Our target is a DUF2249 domain-containing protein from Ramlibacter.

The target's sequence: MPGRSADNTTSDHAGPPMTPETDRPCSPPDDGECPPPTRAAAEQWHDGQTVHIDVRGMVPPQPLVAILRLVRSMPPAQVVAHLDRDPVMLYPELAELGWEASPMPGDAGEVRLLLRRIP

The starting binder's sequence: MEENDDEDARDEIYRLARELIILYLELEDMGDDDTKELKDKAQKVFYILWPLANGGSGSGSAEEVLRIVKKMVEELKKKMEELKKKKKKDEED

The predicted pose of the binder on its target:
């Protein structure tokens, strides 16, 4: 009866598991937690003649990059950008592209900018 | 509070942040498999640098981080040049 002592006794000690949080599929790369808002791409949508771009939840520099790509490749009359914070480094880059930015009223915790091409 | 070190550090932080944004845009324009790793590194460096730009405190760790970031930006620029040369050769046919 060889199977008696090998299996069962060794498994007894494995009871207190090392299974707590380590089994979570959401690995903590840089955030350290499973954040809801890590967006790989900005959301864009049309509102009449205005293109909206929402970059909230993106890690810098992706918000600025996404906005700059939009204004470089798509020439809408105006863009409304929704951001988490004032993108102070965006303004000179927009000016070089012939765009200007004006603040708009936004929701709580939102920075909202109206981007227009300089006529 | 007129510490040249603080003002120099703040100027350097903004300059490096701007260089990283431009570098990231160039990497996206290239779009190669090789650029993906560099983009991820540039984003990570920018993420480390950006809170310093917002906080602006002249703590000792800020100076050390700035020195490391500056070195990483130089490495990224060097690798970008190497990729440009490699891509230029591939497109010459």
């Amino acid at each position: 009866m060889p199977g008696r002592s090998a299996d069962n006794t060794t498994s007894d000690h494995a009871g207190p598991p090392m299974t707590p949080e380590t089994d979570r599929p959401c690995s903590p790369p840089d955030d350290g937690e499973c954040p809801p808002p890590t967006r790989a791409a900005a959301e864009q949508w049309h509102d009449g003649q205005t293109v909206h771009i929402d970059v909230r939840g993106m890690v810098p520099p992706q918000p600025l990059v996404a906005i700059l790509r939009l204004v470089r490749s798509m020439p809408p009359a105006q863009v409304v950008a929704h951001l988490d914070r004032d993108p102070v480094m965006l303004y000179p880059e927009l000016a070089e592209l012939g765009w200007e930015a004006s603040p708009m009223p936004g929701d709580a915790g939102e920075v909202r900018l109206l981007l227009r091409r300089i006529p | 509070m007129e510490e040249n070190d603080d003002e120099d550090a703040r100027d350097e932080i903004y300059r490096l942040a701007r260089e990283l944004i431009i570098l990231y845009l160039e990497l996206e324009d290239m779009g190669d498999d090789d650029t993906k790793e560099l983009k991820d590194k540039a984003q990570k460096v920018f993420y480390i640098l950006w809170p310093l730009a917002n906080g602006g405190s002249g703590s000792g760790s800020a100076e050390e981080v700035l020195r490391i970031v500056k070195k990483m930006v130089e490495e990224l620029k060097k690798k970008m040049e190497e990729l440009k040369k490699k891509k230029k050769k591939d497109e010459e046919d």

Nothing here is measured in the lab: every structure and every effect on binding is a computational prediction.

We begin with the binder's Glu28 to Asp. Glu28, on the first helix, forms a salt bridge with the target's Arg69. The mutation likely leaves complex formation about unaffected, so the starting design remains the current lead. Asp keeps the charge on a shorter arm, but the mutant's pose is too uncertain to say whether the bridge survives.

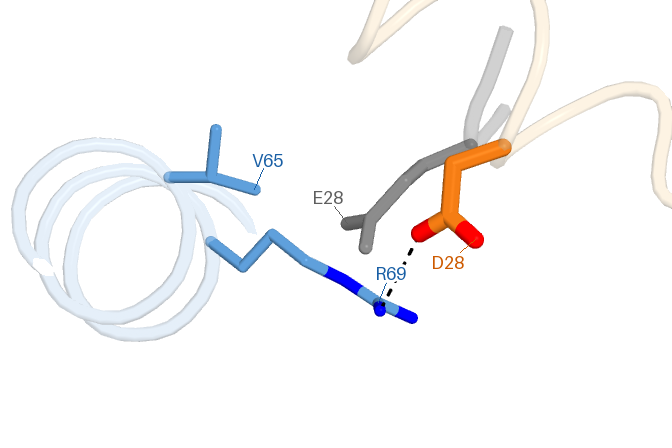
Glu28 to Asp near the target's Val65 and Arg69, with the old side chain gray, the new one orange and target residues blue. Only one of the repeated predictions is pictured each time, with dashes for its possible hydrogen bonds; the discussion ignores those that don't recur across predictions.

Next we pair Ala17 to Leu with Glu28 to Lys. Ala17, also on the first helix, rests against the target's Met89. This mutant is predicted to bind more weakly than the current lead. Its contacts are uncertain, but Leu may crowd Met89, Lys may repel the target's Arg69, or both.

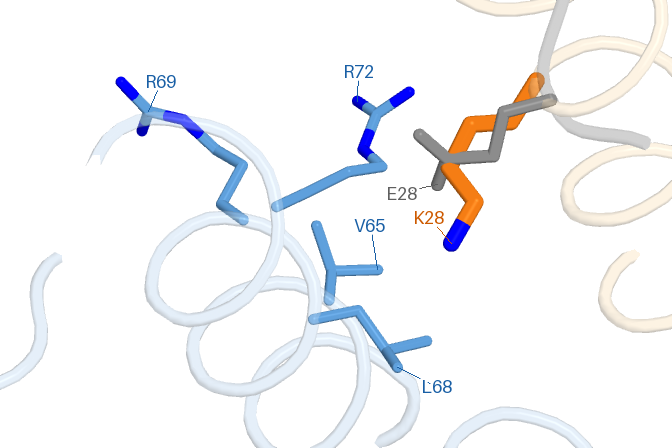
Glu28 to Lys, with the target's Val65, Leu68, Arg69 and Arg72.

Now Glu28 to Asp comes with Phe46 to Asp. Phe46, on the second helix, lies against the target's Pro61. The binder with both mutations is predicted to underperform the current lead. We have no reliable pose, but Asp28 alone made little difference, so suspicion falls on trading a ring that suits proline for a charge.

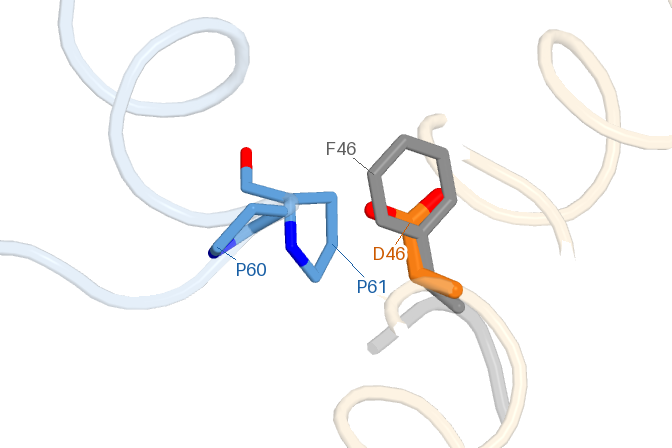
Phe46 to Asp, with the target's Pro60 and Pro61.

We try Lys44 to His, at a position with no steady target contact, and Phe46 to Arg, again replacing the ring beside the target's Pro61. Binding drops, per the model. The pose is unresolved and the mutations are not separated, though a positive charge may suit that nonpolar spot no better than a negative one.

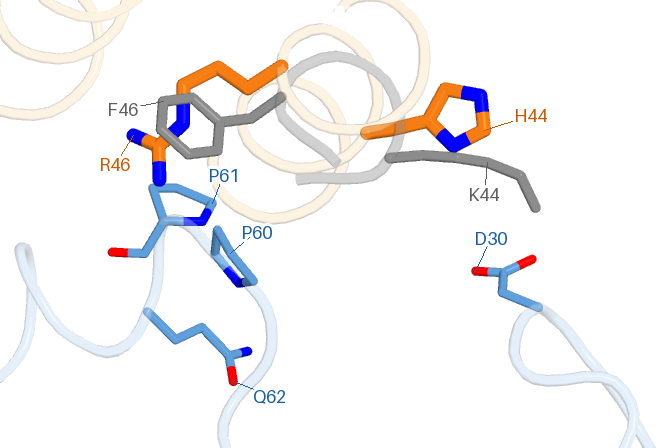
Phe46 to Arg and Lys44 to His, laid onto the earlier design's pose, near the target's Asp30, Pro60, Pro61 and Gln62.

Trp50, on the second helix, touches the target's Pro60 and Met89. Introduce Trp50 to Tyr and what you get is a predicted improvement in binding, making this the current lead. Tyr50 keeps only Met89. Meanwhile, the binder's Phe46 gains contact with Met89 and its Tyr47 lets go of Pro60. The smaller ring may let the helix settle more snugly around the methionine.

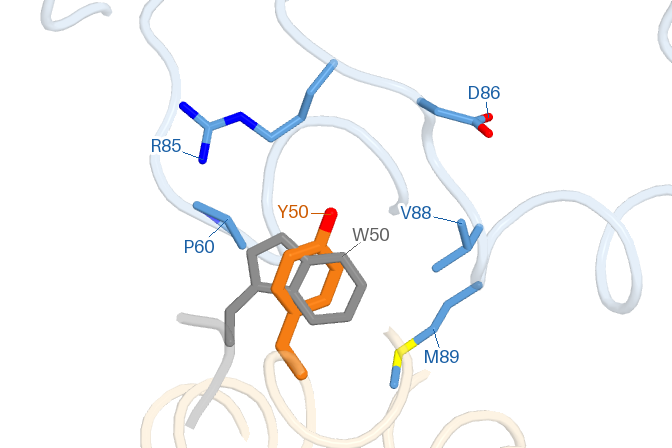
Trp50 to Tyr, with the target's Pro60, Arg85, Asp86, Val88 and Met89.

Consider Arg18 to Lys, on the first helix. Arg18 forms salt bridges with the target's Glu93 and Glu96. Next to the current lead, this mutant is expected to bind about equally well, and it is not kept. Lys still leans on Glu93 and bridges to Glu96, so either positive side chain seems to serve.

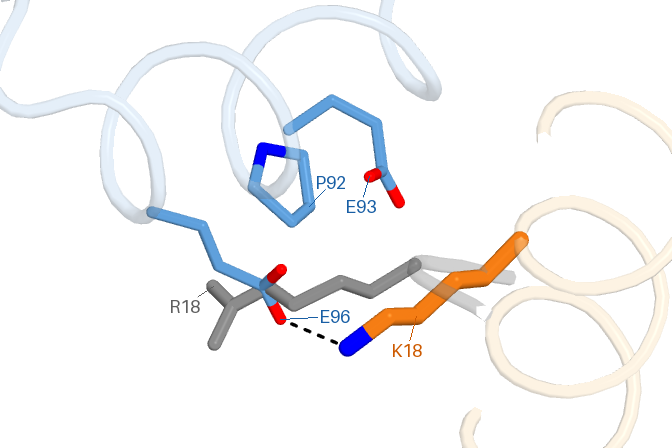
Arg18 to Lys, with the target's Pro92, Glu93 and Glu96.

Then comes Phe46 to Gly, where the ring now touches both Pro61 and Met89 of the target. This mutation likely disfavors complex formation. No dependable pose emerges, but as a lone change it shows that Phe46 matters to the prediction. Glycine probably leaves a nonpolar gap, and it may also loosen the helix.

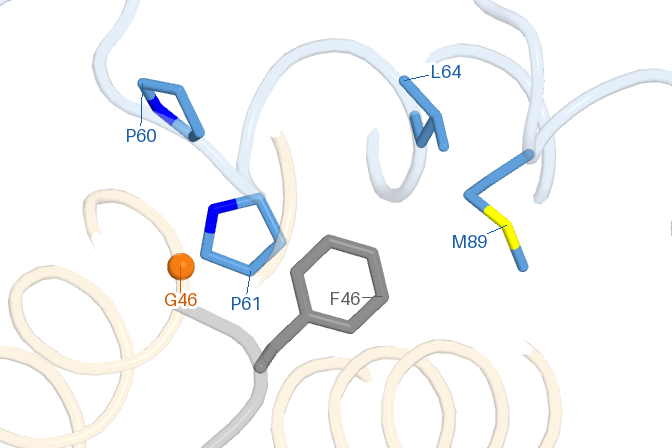
Phe46 to Gly, with the target's Pro60, Pro61, Leu64 and Met89.

A turn further along, we change Leu49 to Phe. Leu49 also nestles against the target's Met89. The mutant is expected to show weaker binding than the current lead. Its placement is uncertain, but both residues are hydrophobic, so I suspect shape: a rigid ring may not fit where leucine does.

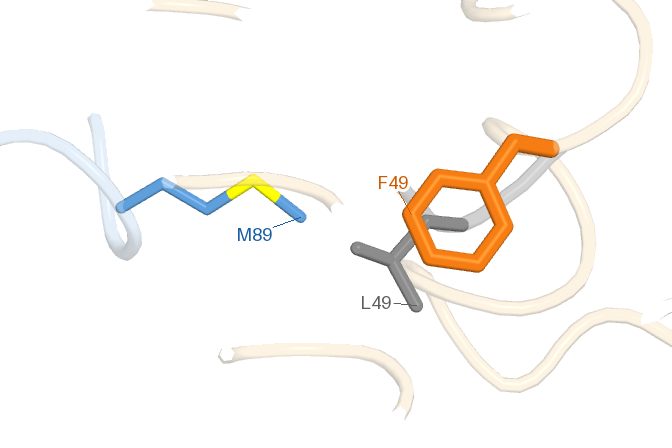
Leu49 to Phe, with the target's Met89.

Here Met1 to Asn, at the binder's tip with no steady target contact, joins Arg18 to Lys, opposite the target's Glu93 and Glu96. This binder roughly matches the current lead in the prediction, and neither mutation is kept. Asn1 finds no lasting partner and Lys18 behaves as before, so the interface has little reason to respond.

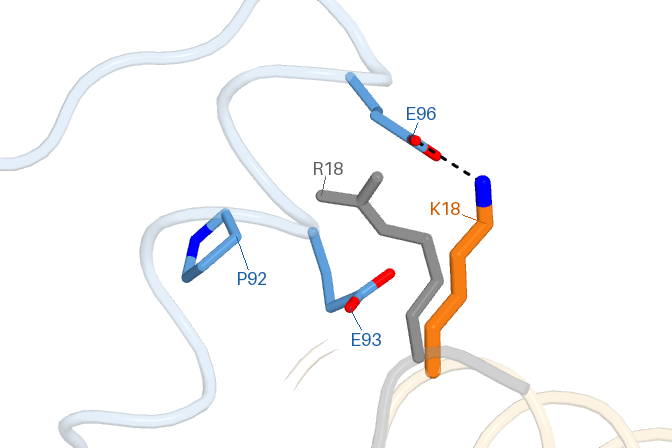
Arg18 to Lys beside the target's Pro92, Glu93 and Glu96.

We try Tyr24 to Lys with Glu28 to Lys. On the first helix, Tyr24 covers the target's Pro61 and Val65, while Glu28 pairs with its Arg69. Modelled binding drops sharply. The pose cannot be trusted, but losing an aromatic cover while adding positive charge near an arginine could hurt twice over.

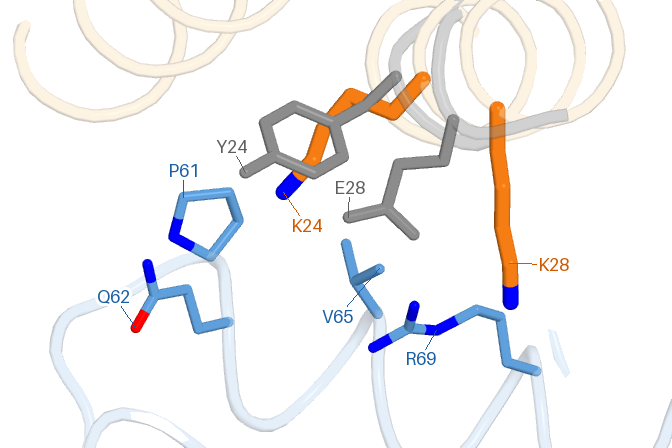
Tyr24 to Lys and Glu28 to Lys, laid onto the earlier design's pose, with the target's Pro61, Gln62, Val65 and Arg69.

Now take Arg18 to Lys with Glu28 to Leu, altering the partners of the target's Glu93, Glu96 and Arg69. What you get is no real shift in predicted binding, so the current lead stands. Lys18 retains the bridge to Glu96, while Leu28 only grazes the target's Val65 and Arg69. The salt bridge from position 28 appears dispensable.

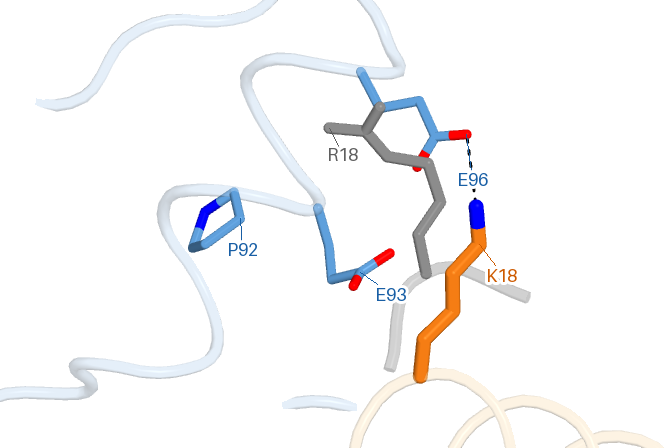
Arg18 to Lys, facing the target's Pro92, Glu93 and Glu96.

Ala17 to Pro and Phe46 to Gln come together. Both old residues touch the target's Met89, and Phe46 also meets its Pro61. Next to the current lead, this mutant is computed to bind worse. Without a reliable pose, either could be responsible: proline tends to break helices, and glutamine puts a polar group against a nonpolar surface.

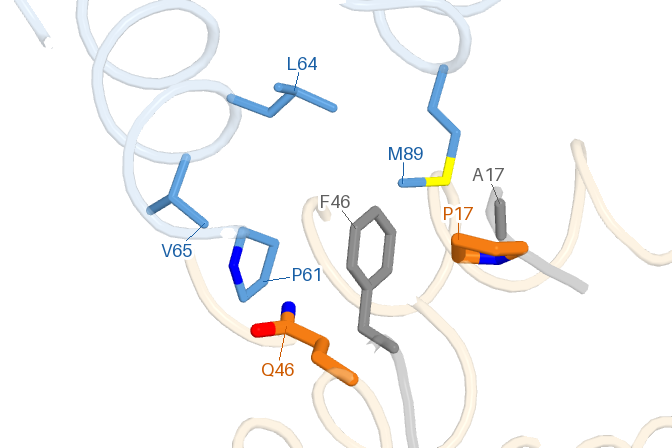
Phe46 to Gln and Ala17 to Pro, with the target's Pro61, Leu64, Val65 and Met89.

We move to Leu25 to Asn and Gln43 to Glu. Leu25, on the first helix, lies among the target's Val65, Leu68, Arg69 and Arg72. Gln43, on the second, touches the target's Pro61 and hydrogen-bonds to the backbone of Pro60. The pair likely favors complex formation, and this becomes the current lead.

Asn25 hydrogen-bonds to Arg69 through both side chain and backbone. Glu43 meets the target's Val59 and hydrogen-bonds to its Gln62. Elsewhere, the binder's Tyr50 gains a hydrogen bond to the backbone of the target's Asp86, while Glu28 loses its salt bridge. The new polar contacts may outweigh the lost packing, though we cannot credit either mutation alone.

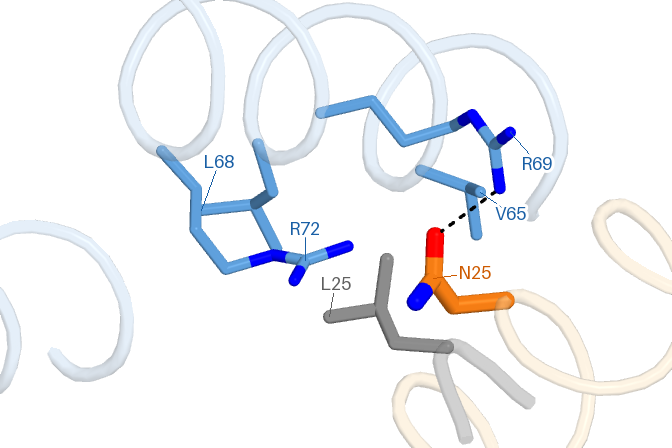
Leu25 to Asn, with the target's Val65, Leu68, Arg69 and Arg72.

Next are Arg18 to Phe and Asn54 to His. Arg18 bridges to the target's Glu93 and Glu96, and Asn54, on the second helix, just brushes its Val88. This mutant is expected to bind far more weakly than the current lead. No pose is convincing. Unlike lysine, phenylalanine cannot pair with glutamates, which is a plausible cause, although His54 may contribute.

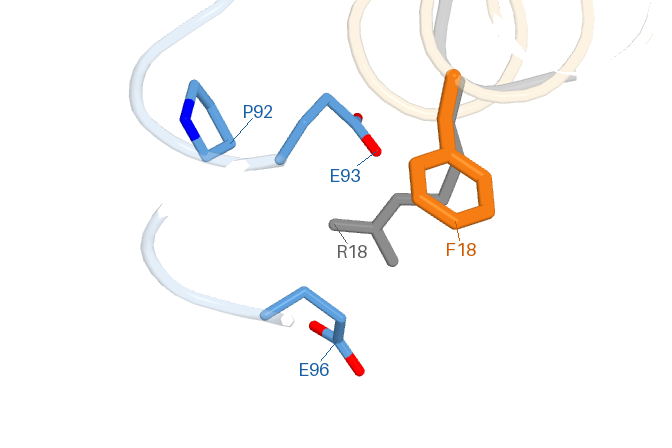
Arg18 to Phe, laid onto the earlier design's pose, with the target's Pro92, Glu93 and Glu96.

Then we combine Tyr14 to Met with Phe46 to Trp. Tyr14, on the first helix, lies across the target's Val88, Met89 and Pro92, and Phe46 now sits among its Pro60, Pro61, Leu64 and Met89. This binder is predicted to fall far short of the current lead. Its contacts are unclear, but Met may cover less than the tyrosine ring, and Trp may be too bulky for its site.

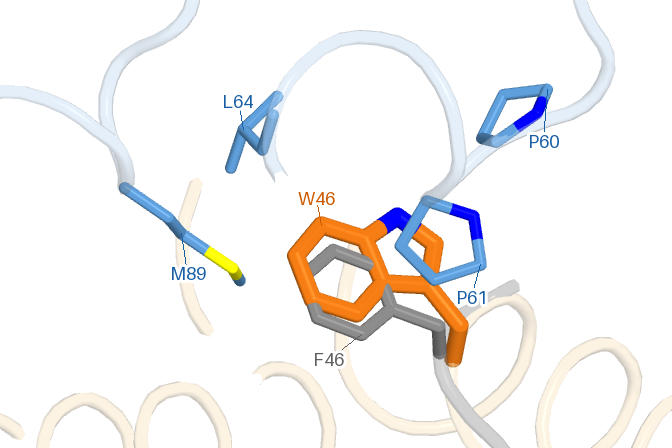
Phe46 to Trp, with the target's Pro60, Pro61, Leu64 and Met89.

We try Lys36 to Glu and Asn54 to Tyr, both on the second helix. Lys36 has no steady target contact, and Asn54 only skims the target's Val88. Binding rises, per the model, and both mutations enter the current lead.

Tyr54 spreads over the target's Arg85, Asp86 and Val88 and hydrogen-bonds to the Asp86 backbone, a bond the binder's Tyr50 gives up. The ring's longer reach is an appealing explanation. Glu36 has no steady partner here, but its reversed charge could still help.

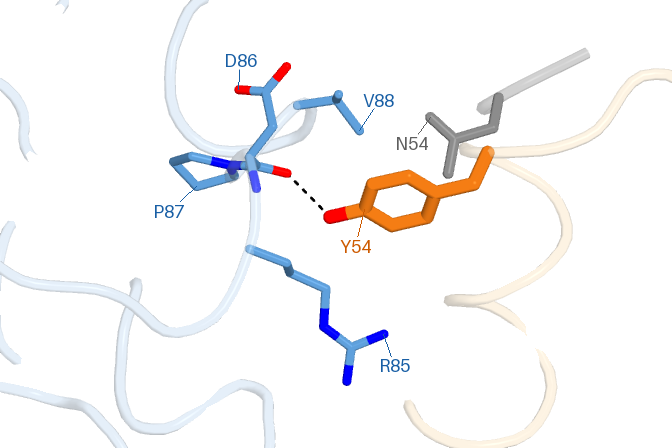
Asn54 to Tyr, with the target's Arg85, Asp86, Pro87 and Val88.

On the first helix, Ile13 lightly touches the target's Met89 and Ala17 sits against it. Introduce Ile13 to Val with Ala17 to Glu and you get a steep decline in predicted binding. The pose is uncertain and neither change is tested alone, but a larger, charged side chain against methionine looks more disruptive than a trimmed isoleucine.

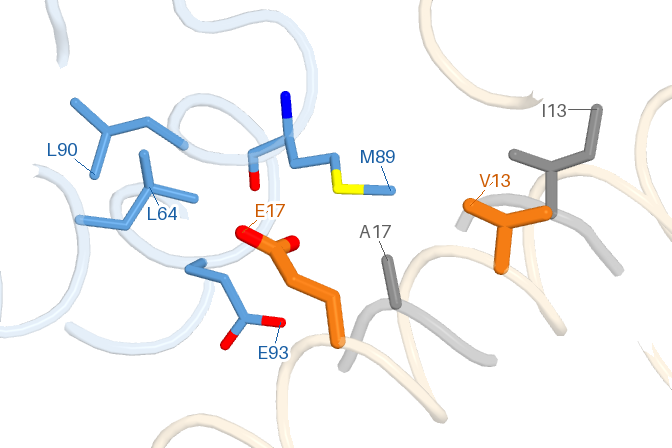
Ala17 to Glu and Ile13 to Val, with the target's Leu64, Met89, Leu90 and Glu93.

Arg18 to Lys returns, with Met30 to Ile. Arg18 still engages the target's Glu93 and Glu96, while Met30, on the same helix, has no steady target contact. Next to the current lead, this mutant is predicted to bind better, and both mutations are kept. Lys18 touches Glu93 and bridges to Glu96, and Ile30 makes no lasting contact. Since Lys18 made little difference in earlier designs, the contacts do not explain the gain.

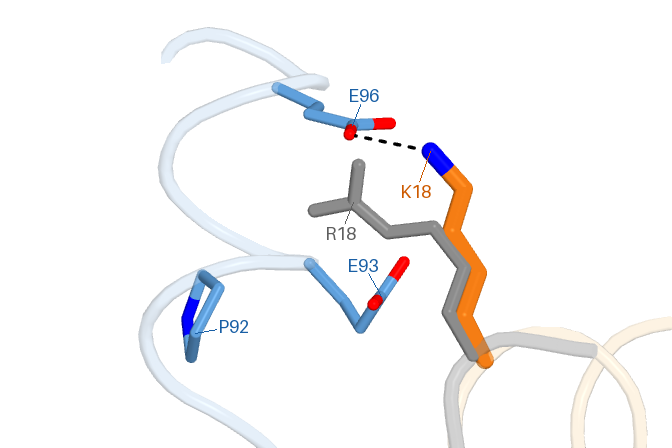
Arg18 to Lys, near the target's Pro92, Glu93 and Glu96.

Now we take Ala53 to Tyr with Lys87 to Asp. Ala53, on the second helix, tucks against the target's Met89, while Lys87, on the third, has no steady target contact. The pair likely disfavors complex formation strongly, and neither is kept. Tyr53 reaches the target's Val88 and Met89, but the binder's Leu49 loses its hold on Met89. The ring may disturb a close fit, though an indirect effect of Asp87, which has no steady partner, remains possible.

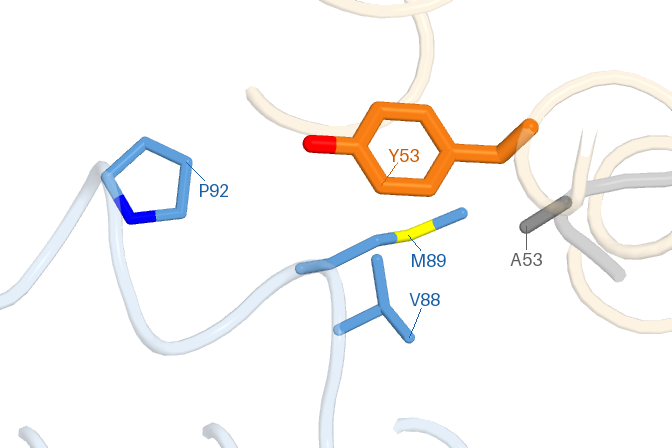
Ala53 to Tyr, with the target's Val88, Met89 and Pro92.

The best design overall carries Arg18 to Lys, Leu25 to Asn, Met30 to Ile, Lys36 to Glu, Gln43 to Glu, Trp50 to Tyr and Asn54 to Tyr. It is predicted to bind far better than the starting design, with a confidently modelled interface.

Its sequence: MEENDDEDARDEIYRLAKELIILYNELEDIGDDDTEELKDKAEKVFYILYPLAYGGSGSGSAEEVLRIVKKMVEELKKKMEELKKKKKKDEED

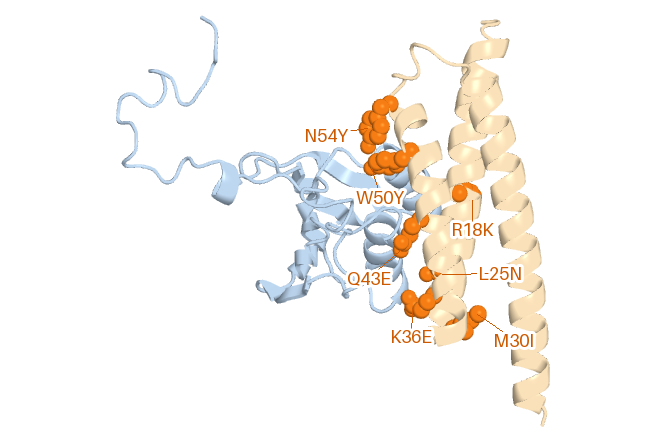
The whole final complex, with the target pale blue, the binder pale orange and the side chains that differ from the start as orange spheres.

So what does this target want? The predictions favor a close, nonpolar fit around its Met89, supplied by the binder's Tyr14, Ala17, Phe46, Leu49, Tyr50 and Ala53. Size seems to matter: alanines at 17 and 53, leucine at 49, and tyrosine over tryptophan at 50. Phe46 also covers the target's Pro60 and Pro61, and every mutant replacing it fares worse. Nearby, the binder's Ile21 meets the target's Leu64.

Around that core, they favor tyrosines that both pack and hydrogen-bond: Tyr14 at the target's Val88, Tyr24 at its Pro61, Gln62 and Val65, and Tyr54 along its loop from Arg85 to Val88. At the edges, they favor complementary polar groups. Binder position 18 suits Lys or Arg, facing the target's Glu93 and Glu96. In the final model, the binder's Asn25 and Asp29 engage the target's Arg69, and its Glu36, Asp40 and Glu43 form salt bridges with the target's Arg39.

Bearing in mind that many mutations come in pairs, the predictions argue against charge or extra bulk beside the target's Met89, and against glycine or proline in the binder's contact helices. They also disfavor losing the rings at binder positions 14, 24 and 46, removing the positive charge at 18, or placing one at 28, opposite the target's Arg69.